Target, the glycine cleavage system H protein: MSEVLDNLRYSEEHEWAQQGEGQIVRVGITDHAQHLLGDIVFVEFPEIGTAVSAGDSVGSIESVKTVSELYSPISGTVTRVNEALEDSPELLNGQPYGEGWIYEVEIEGDYASATAGLLDAAAYRELVGE

Starting binder, a nanobody of 117 residues: QVQLQESGGGLVEAGGSLRLSCLGSGLISSARALGWFRQAPGKEREFVASILIRNDRTNYADSVKGRFTISRDNAKNTVYLQMSSLKPEDTAVYYCAGSFRGRPRVWGQGTQVTVSS

Computed backbone of the complex, before any changes:
Amino acid sequence: MSEVLDNLRYSEEHEWAQQGEGQIVRVGITDHAQHLLGDIVFVEFPEIGTAVSAGDSVGSIESVKTVSELYSPISGTVTRVNEALEDSPELLNGQPYGEGWIYEVEIEGDYASATAGLLDAAAYRELVGE
Amino acid sequence: QVQLQESGGGLVEAGGSLRLSCLGSGLISSARALGWFRQAPGKEREFVASILIRNDRTNYADSVKGRFTISRDNAKNTVYLQMSSLKPEDTAVYYCAGSFRGRPRVWGQGTQVTVSS
């Protein structure tokens, strides 16, 4: 049974957005996504400084059995990546909502507007059949 | 740069067994994971089996569970795929693959397995 946190916004591509300080939004993959992928062994990060639009392919995750693209859930500029995943990509499996965060995006405007097109937790639970 | 070389493929009758070997040019114990994929003519390459080096956790495609076993021998720098109860649909080129820190997966050149009925 996959965990879904109530205070996040979600894409149909199984990425979450978390409101951070100011204009910063943190992004990662859901518990559902890490279950589908299996053991994660490599992350290709988006490039810091890159402008991204919601839905853009910005990187990838490689598991023992497949490679999946990362699609940004929001528009903005990539400002930080979680370098701990270079040595410890398994954090995505064990702590997808915590230490397994992947990148941060600086948005324009407020979080509610930037994430208006994303699913709330209830809608995401319905999407993944939870 | 680690290179992977498969061996042990061949022709085998349905119901038979075969063991594939994959020899690394560098230490396979330095990988994060090792695995086997296969590609039948006209099909996409598909996952068969993997072993995670940190804890020896294995994973198998549903189509091979109970019939195939992945293992490794660090002293011989080799990963194995033991195939049993072979079926004609197992006919494919089998590829060894390794996942290493900081780079995409590395592939071997492949070995042909043909299962006759």

The site lay across the target's strand residues V41, F42, E62 and S63, the loop residues D39, V64 and K65, and a helical patch containing E86, D87 and P89. It offered a mix of acidic side chains, nonpolar surface and exposed backbone. The starting nanobody met it with all three CDR loops, while its framework residues F37 and F47 rested against the target's K65, with F47 also touching V64.

Residues are numbered sequentially along each chain, without an antibody numbering scheme, and every substitution is in the binder. All the structures and binding effects that follow were computed, and none was measured.

## Design 1: R32K

We began in CDR1 with R32K. The arginine hydrogen-bonded to the target's backbone at V41, E86 and D87, and lay against V41 and P89.

The calculation strongly disfavored the change. Lysine kept the contact with V41 and the hydrogen bond to D87, but lost the rest. Both residues are positive, so the likely difference was shape: arginine's broad guanidinium group can donate hydrogen bonds in several directions, spanning backbone groups that lysine's compact tip cannot reach together.

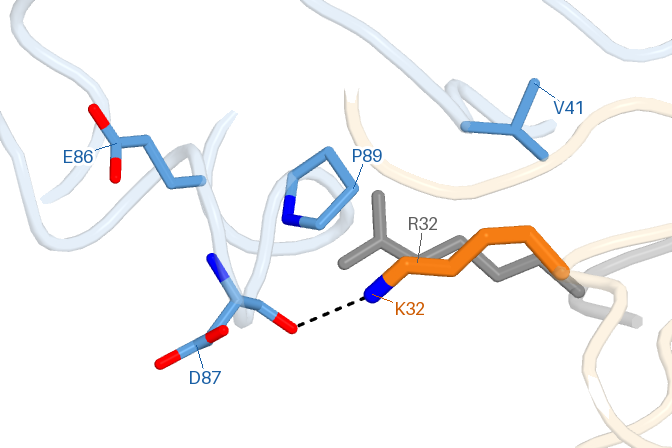
R32K is shown with the target's V41, E86, D87 and P89, with the old side chain in gray, the new one in orange and target residues in blue. Each close-up shows one of several predicted models, with close polar atoms joined by dashes; only those that persist from model to model count as bonds in the text.

## Design 2: S99N

In CDR3, S99N replaced a serine that sat against the target's V41 and hydrogen-bonded to E62.

This substitution was predicted to stabilize the complex, and it became part of the running best. Asparagine had the same partners as serine, so the contacts alone did not explain the gain. Its longer amide side chain may have reached E62 with better geometry.

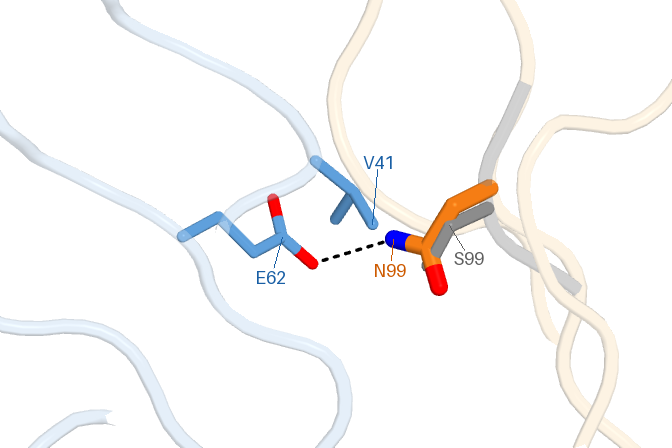
S99N is shown beside the target's V41 and E62.

## Design 3: R54Y+N99I+G102K

Next came R54Y+N99I+G102K. In the running best, R54 only grazed the target's E90, N99 contacted V41 and E62, and G102 brushed F42.

The combination was strongly disfavored, and the calculation found no reliable binding pose. Isoleucine cannot make asparagine's side-chain hydrogen bond to E62, and replacing glycine can restrict a loop. Either could have mattered, as could the tyrosine, but their effects could not be separated.

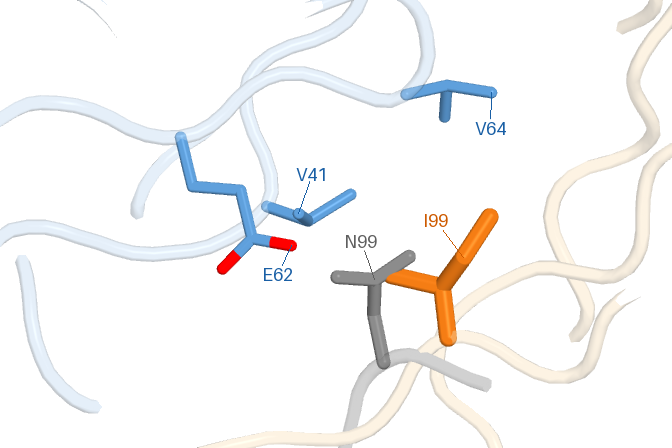
The N99I substitution is shown with the target's V41, E62 and V64.

## Design 4: P104F

P104F put an aromatic ring in place of the CDR3 proline that rested on the target's F42.

A large destabilization of the complex was predicted. The phenylalanine made no lasting target contact, and the interface shifted around it. The binder's R103 picked up F42 and a salt bridge to E44, and R54 settled against E90. However, F47 lost V64, and R105 lost its packing and backbone hydrogen bond with E62. Proline had probably held CDR3 in a shape that served its neighbors.

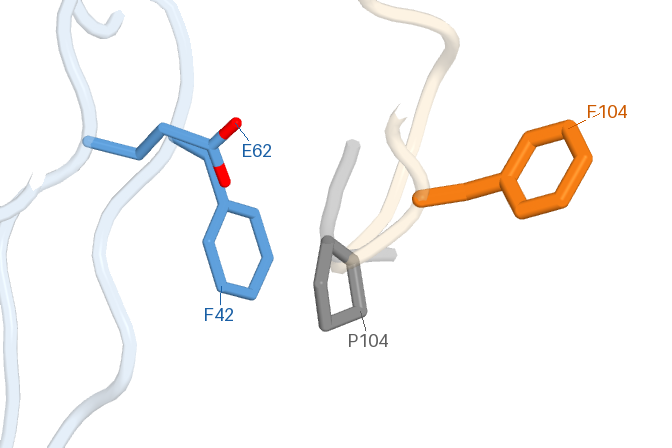
P104F is shown near the target's F42 and E62.

## Design 5: R32Y+G102V+R103I

R32Y+G102V+R103I changed CDR1 and CDR3 together. At this stage R32 hydrogen-bonded to the target's backbone at V41 and E86 and lay against V41 and P89, while G102 and R103 only skimmed F42.

The calculation weighed heavily against this design and could not place it with confidence. Losing R32 was a plausible cause, given the predicted cost of even lysine there, although the two branched side chains added to CDR3 could also have contributed.

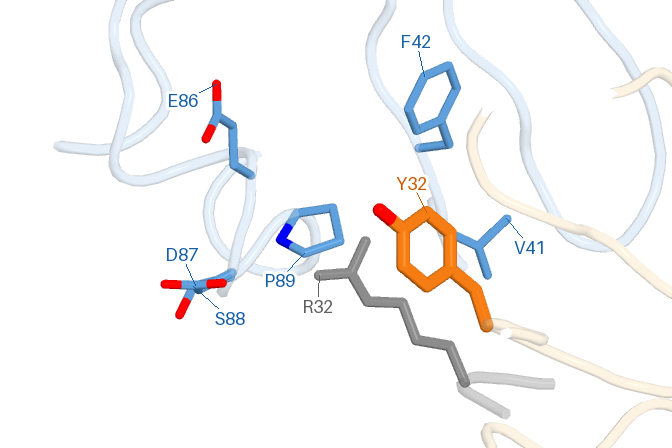
R32Y is shown among the target's V41, F42, E86, D87, S88 and P89.

## Design 6: I53V+R54S+R57K

I53V+R54S+R57K fell entirely within CDR2. I53 had no persistent target contact, R54 lay at the edge of the target's E90, and R57 formed a salt bridge with D39.

The calculation favored this set, and all three substitutions were carried forward. K57 preserved the salt bridge, while V53 and S54 had no regular partner on the target. Elsewhere, R32 regained its hydrogen bond to the D87 backbone. Smaller side chains may have let the binder settle more comfortably, but no single substitution could be credited.

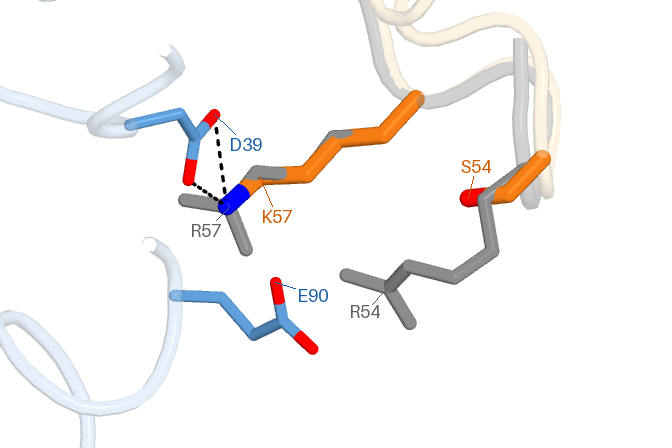
R57K and R54S are shown with the target's D39 and E90.

## Design 7: R105K

R105K exchanged one positive residue for another in CDR3. The arginine engaged the target's E62 through packing, a salt bridge and a backbone hydrogen bond, and it also hydrogen-bonded to the S63 backbone.

Lysine was predicted to destabilize the complex. Yet it kept all of those interactions and also reached the V64 backbone, so the contacts did not account for the result. Arginine's flat, delocalized group may simply have fitted this stretch better.

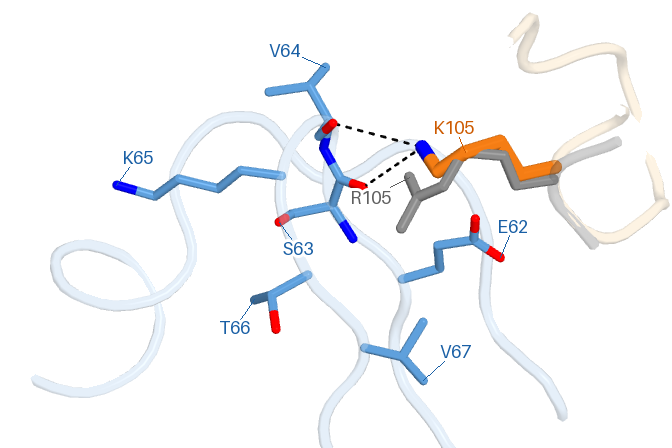
R105K is shown alongside the target's E62, S63, V64, K65, T66 and V67.

## Design 8: L52Y

Back in CDR2, L52Y replaced a leucine that leaned against the target's D39.

The substitution was strongly disfavored by the calculation, which yielded no dependable pose. Tyrosine is longer and more rigid than leucine, and its ring may not have fitted beside D39, the same residue that the binder's K57 reached for its salt bridge.

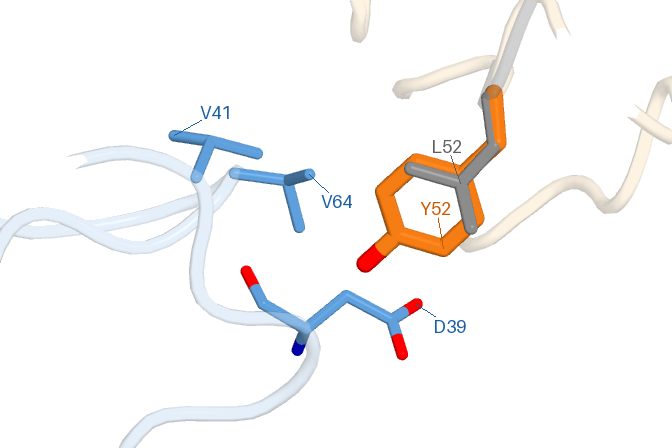
L52Y, laid onto the earlier design's pose, is shown with the target's D39, V41 and V64.

## Design 9: P104A

P104A put a small side chain at the proline that contacted the target's F42.

This was predicted to destabilize the complex greatly. Alanine made only glancing contact with F42 and E62. With both a larger and a smaller replacement disfavored, the likely explanation was proline's ring, which both restrains the backbone and supplies a compact nonpolar surface for F42.

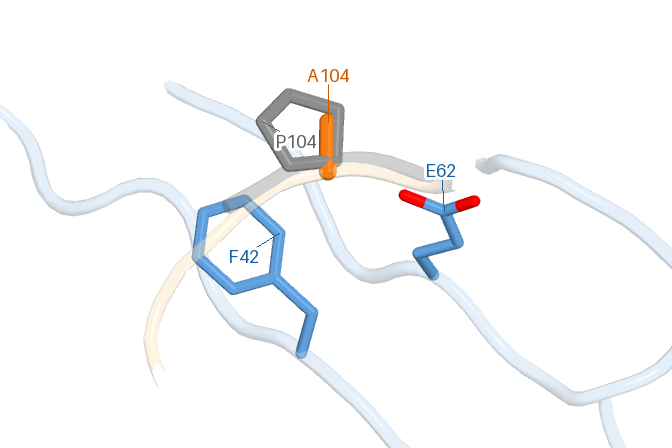
P104A is shown next to the target's F42 and E62.

## Design 10: N99K

N99K introduced a positive charge where asparagine touched the target's V41 and hydrogen-bonded to E62.

The calculation strongly disfavored it, and no trustworthy pose emerged. Lysine might seem a natural partner for glutamate, but the binder's R105 already paired with E62. A long, charged side chain may have crowded a space that suited the shorter, neutral serine and asparagine.

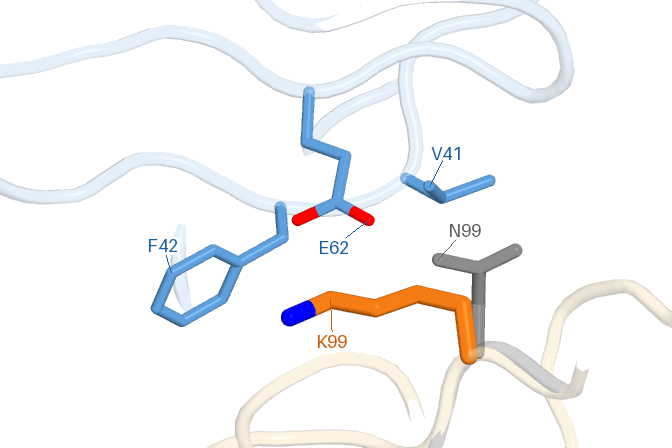
N99K, laid onto the earlier design's pose, is shown with the target's V41, F42 and E62.

## Design 11: F100W

F100W enlarged an aromatic residue in CDR3 that had no sustained contact with the target.

Tryptophan was predicted to stabilize the complex and joined the running best. It made no sustained target contact either, so the contacts offered no explanation. One possibility was that the larger ring supported CDR3 from within the binder, steadying the neighboring N99 and R101.

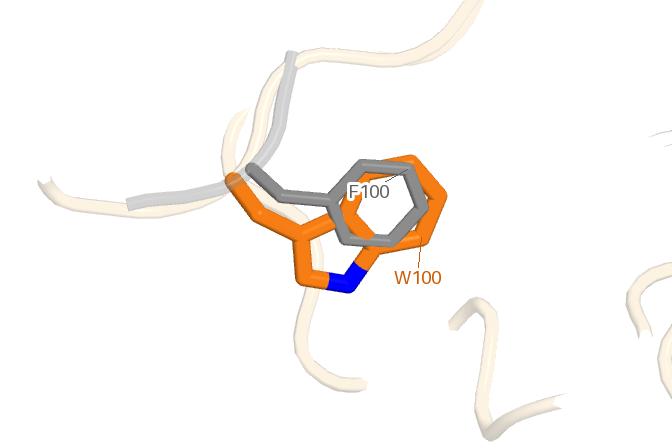
F100W is shown with no target residue close enough to be drawn.

## Design 12: R101Q

One position along, R101Q replaced an arginine that formed salt bridges with the target's E86 and D87.

The predicted result was a large destabilization, with no convincing pose. Glutamine can donate hydrogen bonds, but it is shorter and uncharged. This acidic patch probably called for arginine's positive charge, its reach, or both.

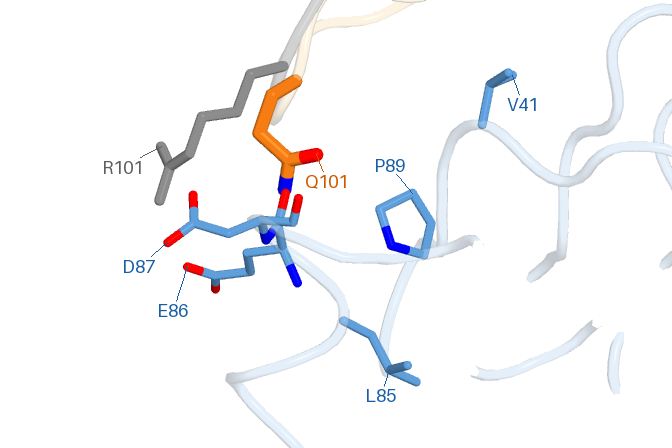
R101Q, laid onto the earlier design's pose, is shown with the target's V41, L85, E86, D87 and P89.

## Design 13: V53W

V53W placed a large aromatic side chain in CDR2, at a valine with no regular target contact.

The calculation disfavored the substitution. Tryptophan found no partner on the target, and over in CDR3, R105 lost its packing and salt bridge with E62. The added bulk may have shifted the loops or tilted the binder, showing how a residue outside the interface could still disturb it in the model.

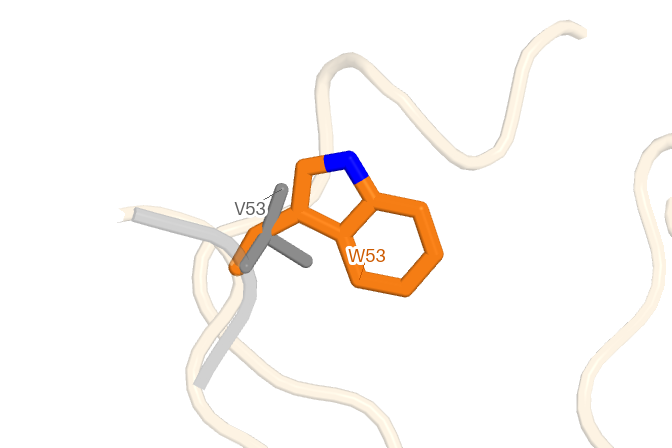
V53W is shown with no target residue near enough to appear.

## Design 14: N59R

N59R added a positive charge in CDR2, where the asparagine had no consistent contact with the target.

It was strongly disfavored, and the calculation could not settle on a pose. No lost contact explained this. The target's K65 lay nearby as well as D39, so the long arginine may have met charge repulsion or crowded the binder's existing contacts.

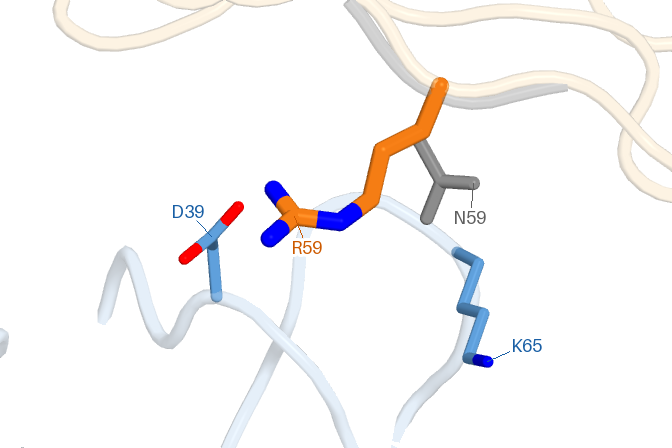
N59R, laid onto the earlier design's pose, is shown with the target's D39 and K65.

## Design 15: A33T+S50Y+G102T

A33T+S50Y+G102T enlarged a small residue in each CDR. A33 lightly touched the target's V41 and V64, S50 sat against V64, and G102 just reached F42.

Together they were predicted to destabilize the complex severely, leaving no credible pose. Crowding around V64 was a reasonable guess, particularly with a tyrosine replacing serine, but none of these substitutions was tested alone.

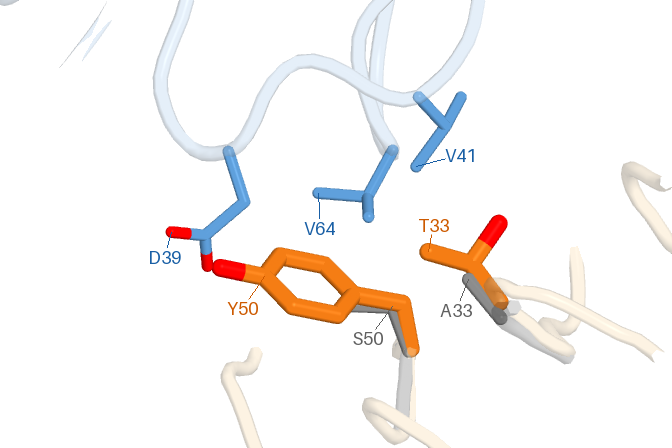
A33T and S50Y, laid onto the earlier design's pose, are shown with the target's D39, V41 and V64.

## Design 16: L52G

L52G removed the leucine side chain that lay against the target's D39.

The calculation came out strongly against glycine and gave no reliable pose. Glycine would leave a gap and could loosen CDR2. Taken with L52Y, this suggested that the position called for a medium-sized side chain that filled the space without overfilling it.

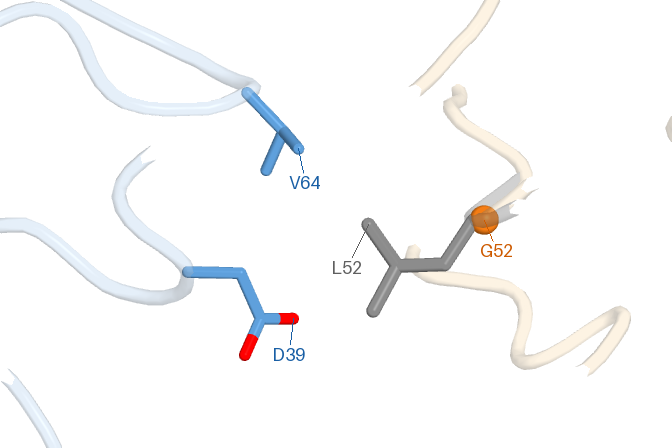
L52G, laid onto the earlier design's pose, is shown with the target's D39 and V64.

## Design 17: A33G+N99S+R103G

A33G+N99S+R103G shortened three side chains. A33 grazed the target's V41 and V64, N99 contacted V41 and hydrogen-bonded to E62, and R103 brushed F42.

This design was strongly disfavored, and its placement on the target was uncertain. Serine at position 99 had supported a pose in the starting binder, so that reversal seemed unlikely to be the whole explanation. The new glycines may have made the loops too flexible, though their effects were not isolated.

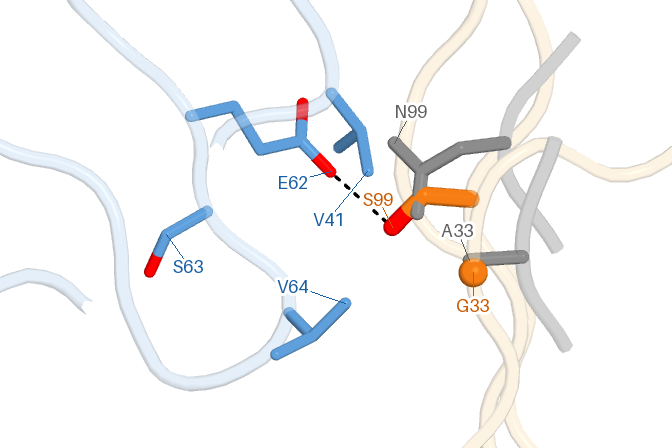
N99S and A33G are shown with the target's V41, E62, S63 and V64.

## The final design and what the target wants

The best design overall was design 11, which carried I53V+R54S+R57K+S99N+F100W. The calculation favored it by a wide margin over the start and modelled its interface with confidence.

Final binder: QVQLQESGGGLVEAGGSLRLSCLGSGLISSARALGWFRQAPGKEREFVASILVSNDKTNYADSVKGRFTISRDNAKNTVYLQMSSLKPEDTAVYYCAGNWRGRPRVWGQGTQVTVSS

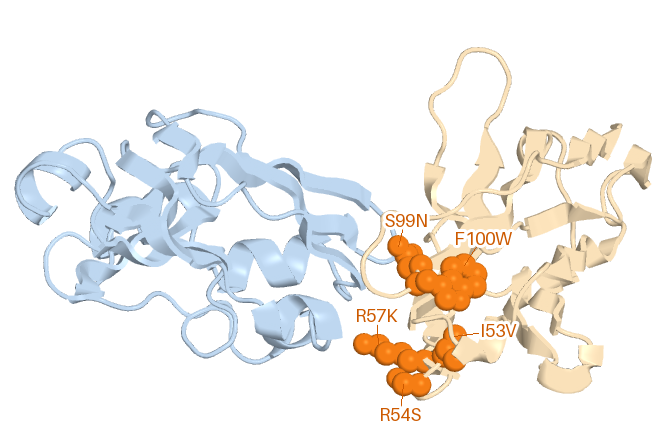
The whole final complex is shown with the target in pale blue, the binder in pale orange and the side chains that differ from the start as orange spheres.

The predictions favored positive side chains placed precisely on this largely acidic site. The binder's R32 linked the target's backbone at V41, E86 and D87, R101 paired with E86 and D87, and R105 engaged E62 and the backbone of S63 and V64. Arginine was preferred to lysine at 32 and 105 and to glutamine at 101, whereas lysine served at 57 opposite D39.

Between those anchors, the predictions favored a close fit: a short, neutral hydrogen-bond donor at 99 for E62, leucine at 52 against D39, and proline at 104 against F42. The binder's F37, F47 and S50 covered the target's V64 and K65 loop, although none was varied alone. Away from direct contact, tryptophan was favored at 100 and disfavored at 53.

The calculations argued against extra positive charge at 59 or 99, a large change of size at 52, and replacing the proline at 104. Every design that altered A33, G102 or R103 was also disfavored, though always in combination with other changes. Overall, the predictions favored a binder that kept its arginine anchors and the loop shapes that appeared to position them.